Interviewer: A phenylalanine on one strand of the target meets three binder residues at once. The target is a bacterial surface-adhesin protein E-like domain-containing protein, and the binder is a 92-residue minibinder.

Target: MKTPPAAIALLLISEAALCGSWSYIGGAYPHAAFIESTTILDEGQNTKGFWLAMVNVDKSLPFDTVVNYVQVDCHQRQLRALQSDFYLRGKRMGGDVIPTLWQHIIPDSMGESYLLFVCQKYDPMNYAIPDTPAMELWKIAQPLIKNNK

Starting binder: MLTRRATVVGAEEIIDERGRPRVRLTVRDDDGEHDLAVSGDAEFLRQLIGSTVYVLAQDDDAESLDDLDADFQIVFERNGKLKAIQASPLAN

This is the structural model for those sequences.
């Protein structure tokens, strides 16, 4: 975002305190992935930005939720994360704003599912958790994650 | 997605196959020892030896750190906060 006060209004709520609509993309136990569908941004040059939440039930980790701001290049089929935020039961545990390198999207991977959802509006799971901050997904998503066992 | 808890057991400055200066970070998990390429301050990374780190990869076909074929993140604690750095598999 290279412009207006709207970007300022969003940055202080970037830790996913916003009540969003989290579309379930899929996952393998002990993980599940969600995309916040109401704030997908067209960033030009075939690139879209979106919030991705990866929730886990692995008790060996010091976080149950990773929230990334992700860019997808819809033409080059590449992804990168611009921001990572870590949560444990609703408490922010840390984060980083150092972009990752662009990564090639492997066919039939979760990355392709993100691309299809964001770039082509393809939503085969057709399930969303409405009106929920990302940091509260850990509790709500447990049945979905455990069902992937 | 692959998430692994591992212990850092080594850090060695290297030049990767593309001529980039990297650090070969050796980590140990339940599957054994794995070499990961990391961009970063070699002095800091050597200070992680003996510490626990967490590997986060988007690769949904991987069942171990040896199976990764794309870049991933290494999460560690610094001053009570979680931080992340990018890594890639050296074996590729």

What surrounds that residue?

Designer: That is the target's Phe86, on a sheet bordered by loops and a helix. Every structure and binding change here is computed, not measured. Each variant is compared with the parent sequence, the best design so far.

Interviewer: The binder's Gln86 touches the target's Thr100 and Leu101, hydrogen-bonding to the Leu101 backbone. Is Q86Y a predicted upgrade or downgrade?

Designer: A large downgrade, with no reliable placement of the binder. A rigid aromatic ring may fit this target loop less well than a flexible amide.

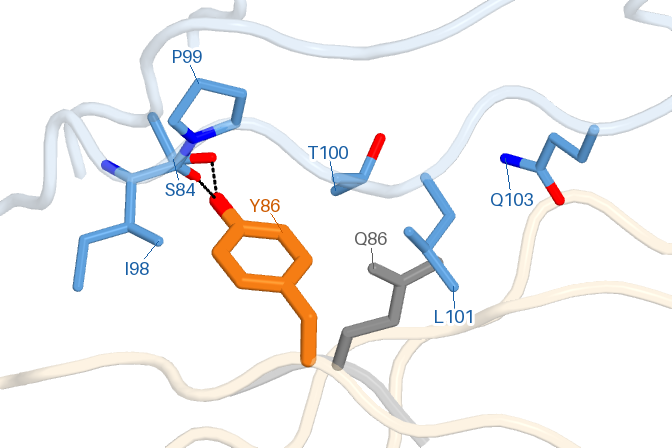
Q86Y near the target's Thr100 and Leu101, with the old side chain gray, the new one orange and target residues blue. The close-ups each come from a single predicted structure, whose polar contacts are dashed; the text goes by what most predictions agree on, which may be fewer bonds.

Interviewer: The binder's Val75 rests on the target's Phe86. If built, would V75S be expected to beat the parent sequence?

Designer: Probably not; it falls far short, and its position is uncertain. Small, polar serine presumably covers the ring poorly.

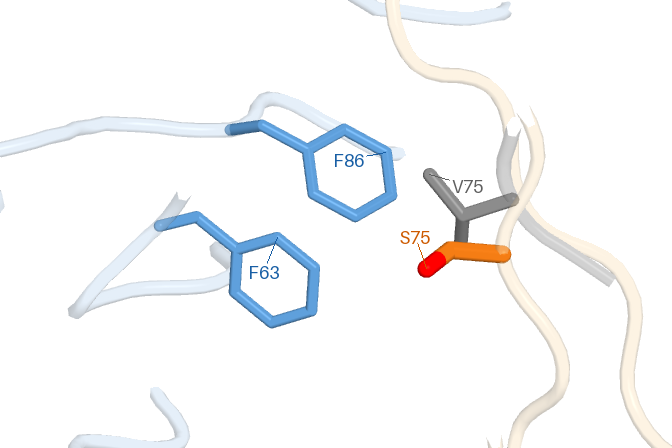
V75S beside the target's Phe63 and Phe86.

Interviewer: The binder's Tyr54 lies against the target's Leu61 and Pro62. Is Y54L bad news for predicted binding?

Designer: Yes, very bad, and no dependable complex emerges. Leucine is hydrophobic, but may lack the reach and flat face that suit a proline-containing loop.

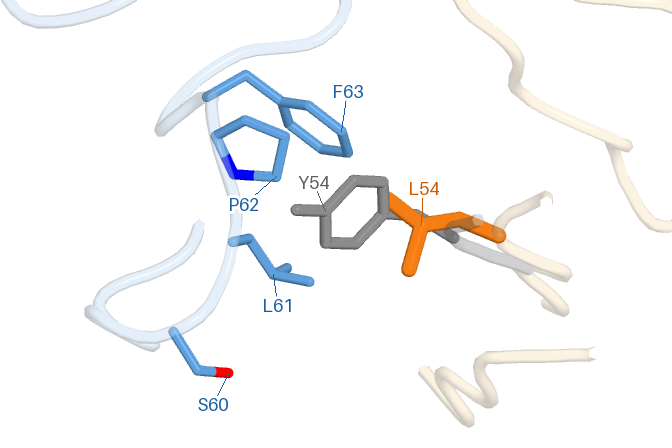
Y54L beside the target's Leu61, Pro62 and Phe63.

Interviewer: The binder's Leu56 contacts the target's Phe63. How does L56Q affect computed affinity?

Designer: It decreases, and the binding arrangement becomes unclear. Burying an amide in nonpolar surroundings probably costs hydration without replacing it with hydrogen bonds.

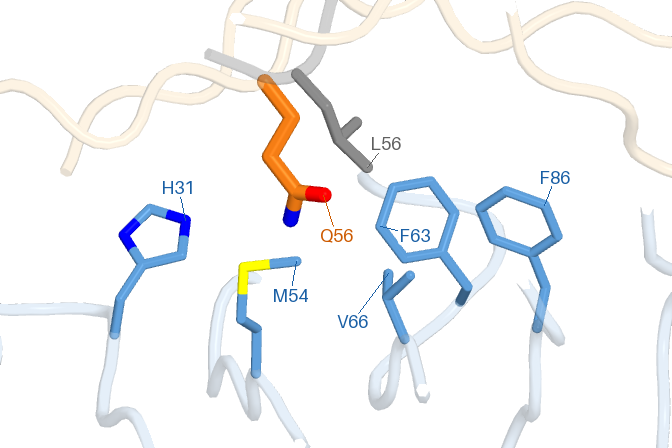
L56Q among the target's Met54, Phe63, Val66 and Phe86.

Interviewer: The binder's Leu2 has no consistent target contact. Does L2M disrupt the modelled association?

Designer: No, it is essentially unaffected. Methionine makes no lasting contact either. Elsewhere, the binder gains one hydrogen bond to target backbone and loses another. Leucine stays.

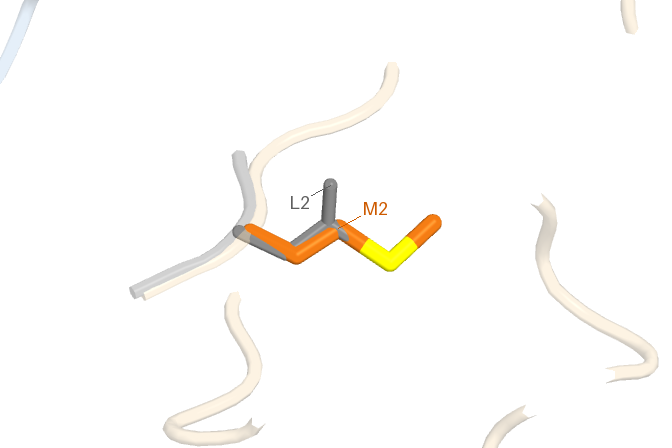
L2M, with no target residue close enough to be drawn.

Interviewer: Now Y54L comes with A84K. Besides Tyr54's loop contacts, the binder's Ala84 touches the target's Phe86 and bonds through its backbone to Asp96. Is this variant predicted to bind worse?

Designer: Yes, far worse, without a trustworthy pose. Y54L alone does similar damage, so lysine's own effect is unknown.

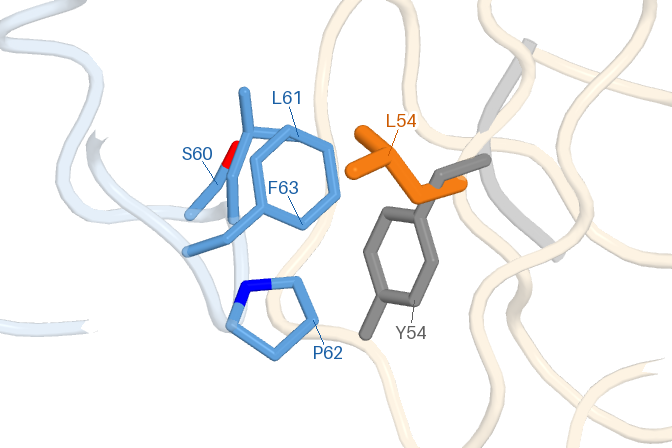
Y54L from the paired variant, laid onto the parent's pose beside the target's Leu61, Pro62 and Phe63.

Interviewer: The binder's Asp60 touches the target's Ser109 and Met110, hydrogen-bonding to the Met110 backbone. Is D60W an upgrade or a downgrade in the predictions?

Designer: Neither; a sideways move. Tryptophan contacts the target's Gly27, Ala28, His31 and Met110, but the hydrogen bond goes. The trade may simply balance, and aspartate stays.

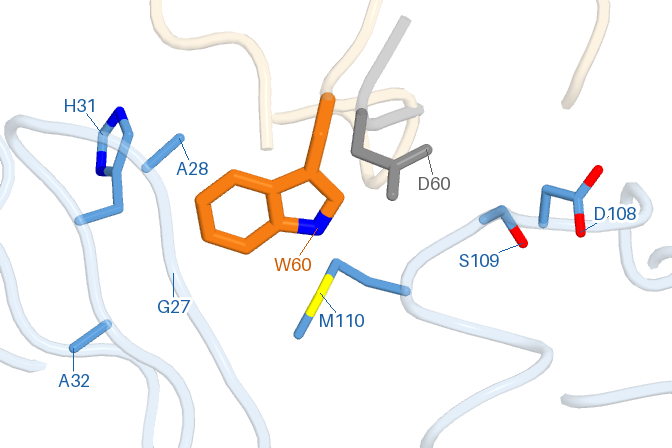
D60W near the target's Gly27, Ala28, His31 and Met110.

Interviewer: Back to the binder's Val75, on the target's Phe86. Would a V75Y variant be expected to outdo the parent sequence?

Designer: Probably not; it trails badly and finds no convincing placement. Tyrosine may be too bulky. Together with serine, that suggests a snug, nonpolar space.

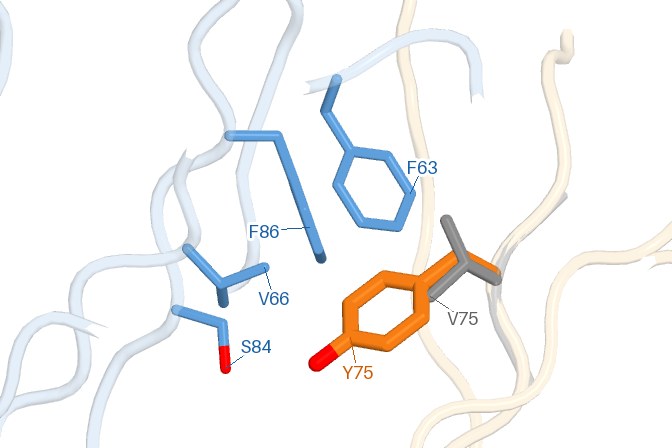
V75Y laid onto the parent's pose, near the target's Phe63, Val66 and Phe86.

Interviewer: The binder's Gln58 hydrogen-bonds to the target's Tyr114. Is Q58M bad news for modelled binding?

Designer: No, it's very good news. Methionine packs against the target's Met54, Val70 and Leu79, while its backbone bonds to Tyr114. A flexible nonpolar chain likely suits this greasy patch better than an amide. The binder's Leu56 also shifts from the target's Phe63 to Met54, and its Asp60 lets go of the target's Met110. Q58M joins the parent sequence.

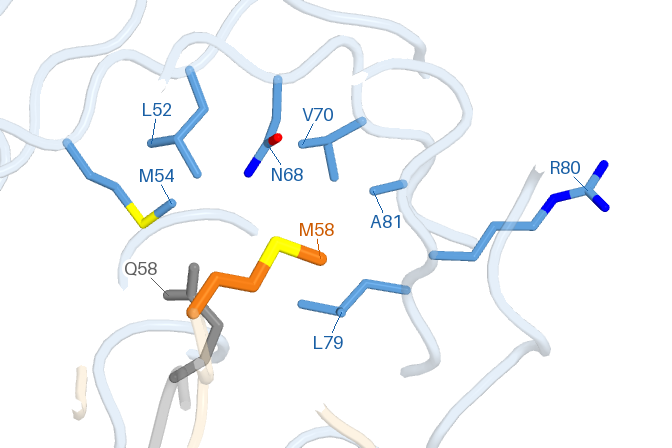
Q58M among the target's Leu52, Met54, Val70 and Leu79.

Interviewer: The binder's Thr3 hydrogen-bonds to the target's His31 and touches Leu61, while the binder's Lys83 now bonds to the target's Gly95 backbone. What do T3I and K83R together do to predicted affinity?

Designer: It increases. Isoleucine nestles against the target's His31, Leu61 and Phe63, and arginine forms a salt bridge with the target's Asp96. Either added nonpolar contact or charge pairing could be responsible, since neither change appears alone. Both are carried forward.

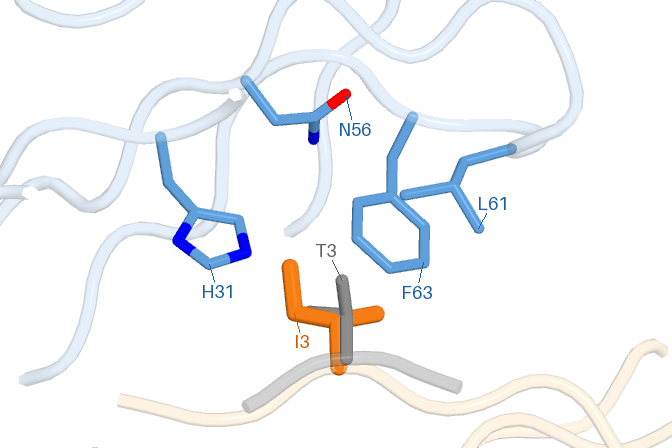
T3I beside the target's His31, Leu61 and Phe63.

Interviewer: With the binder's Arg83 paired to the target's Asp96, does R83Y disrupt the computed association?

Designer: Yes, severely. Tyrosine holds no stable contact, and the binder's Asp59 also loses its hold on the target's Ser109 and Gly111. Positive charge probably matters opposite Asp96.

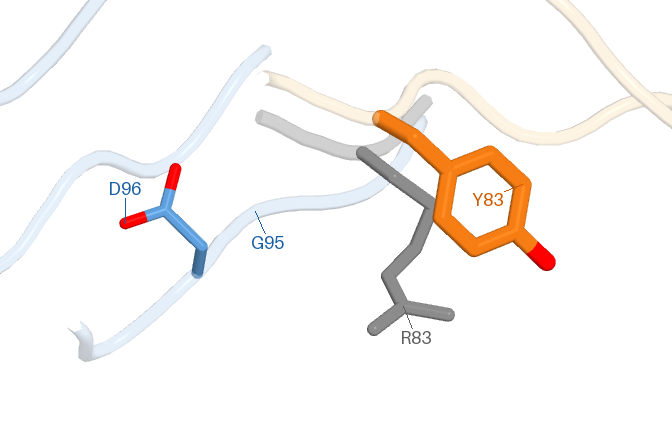
R83Y beside the target's Gly95 and Asp96.

Interviewer: The binder's Val75 still sits on the target's Phe86. Is V75T a worse binder in the predictions?

Designer: Yes, much worse. Threonine still touches Phe86, so the contacts don't explain the size of the drop. It nearly matches valine's shape, which suggests a hydroxyl is unwelcome here. Serine and tyrosine carry one too.

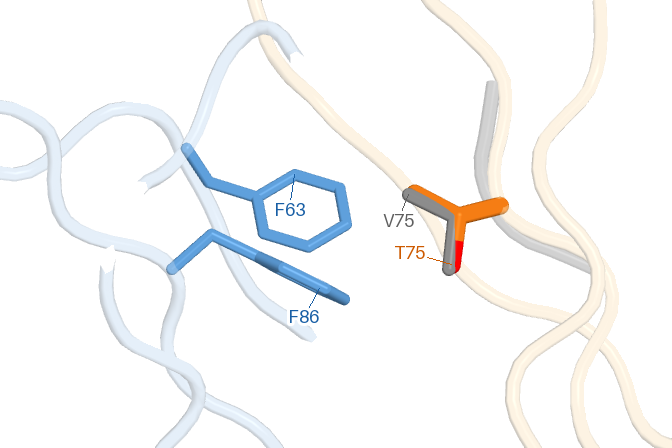
V75T beside the target's Phe63 and Phe86.

Interviewer: The binder's Asp71 hydrogen-bonds with the target's Leu101 and Gln103, and the binder's Ala84 meets the target's Phe86 and Asp96. Is D71T with A84L a predicted upgrade or downgrade?

Designer: Neither; they come out about level. Threonine bonds to Gln103 but not Leu101, and leucine keeps alanine's contacts while adding packing against Asp96. Both may be tolerated, or their effects may cancel. Neither is kept.

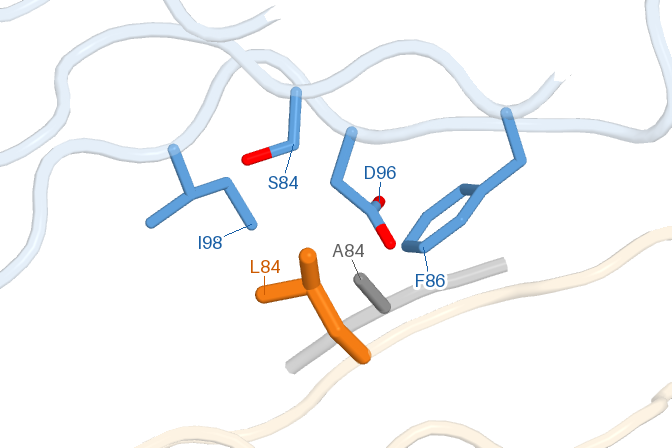
A84L near the target's Phe86, Asp96 and Ile98.

Interviewer: The binder's Asp59 touches the target's Gly111 and hydrogen-bonds to Ser109 and the backbones of Ile106 and Gly111. If made, would D59F be expected to beat the parent sequence?

Designer: Most likely, yes. The ring settles against the target's Val70, Leu79, Arg80, Ala81 and Tyr114, with a backbone-to-backbone bond to Gly111. It takes over Val70, Leu79 and Arg80 from the binder's Met58, which lies against the target's Leu52, Met54 and Val66. Filling this patch more fully seems to outweigh the lost polar bonds. D59F enters the parent sequence.

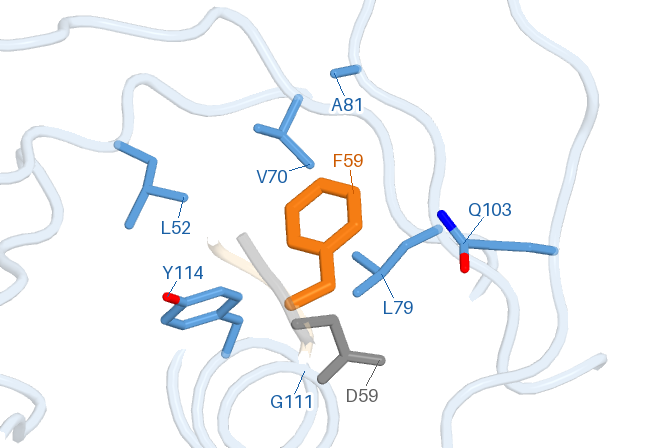
D59F among the target's Val70, Leu79, Ala81 and Tyr114.

Interviewer: The binder's Leu56 now contacts the target's Met54 and Val66, and the binder's Asp61 touches the target's Ser109 and bonds to the Met110 backbone. Are L56M and D61N bad news for predicted binding?

Designer: No, neither good nor bad. Methionine reaches the target's Phe63, Val66 and Phe86, while asparagine keeps aspartate's contacts and adds a bond to the target's Asp108 backbone. Each change roughly preserves the original chemistry, which may explain the tie. Neither is carried forward.

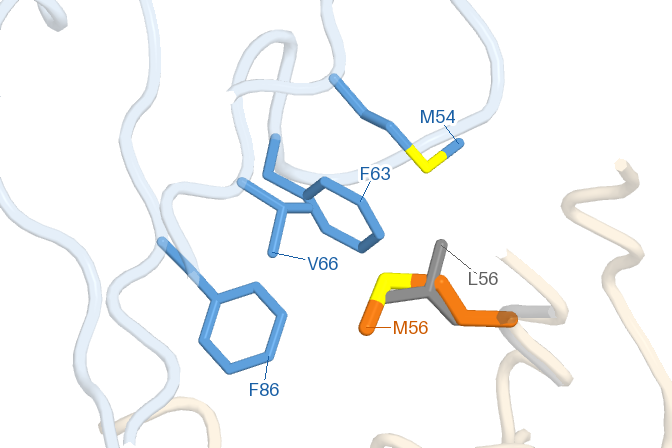
L56M among the target's Met54, Phe63, Val66 and Phe86.

Interviewer: Which design is best overall?

Designer: The one carrying T3I, Q58M, D59F and K83R. It has a confidently modelled interface and is predicted to bind far better than the start.

Final binder: MLIRRATVVGAEEIIDERGRPRVRLTVRDDDGEHDLAVSGDAEFLRQLIGSTVYVLAMFDDAESLDDLDADFQIVFERNGKLRAIQASPLAN

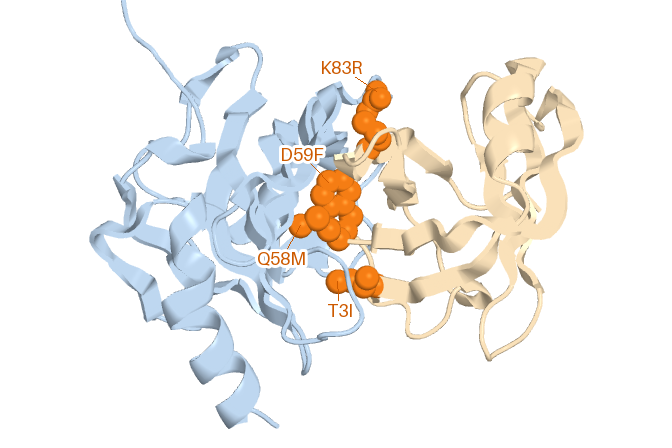
The whole final complex, with the target pale blue, the binder pale orange and side chains that differ from the start as orange spheres.

Interviewer: What does this target want from a binder?

Designer: The predictions favor broad nonpolar coverage with a few polar anchors. Binder Met58 and Phe59 fill the patch running from the target's Met54 to Leu79 and Tyr114. Position 75 wants valine against the target's Phe86, position 54 an aromatic ring on the target's Leu61 and Pro62, and position 56 a nonpolar chain. Binder Ile3 contacts the same target loop as Tyr54, though its benefit is seen only alongside K83R.

They also favor a positive charge at binder position 83, facing the target's Asp96, and glutamine over tyrosine at 86. The binder's Leu82, never varied, pairs its backbone with the target's Met93 and Gly95. Avoid hydroxyl-bearing or bulky residues at binder position 75, leucine at 54, glutamine at 56 and tyrosine at 83. Extra contacts alone, as with tryptophan at 60, need not improve predicted binding.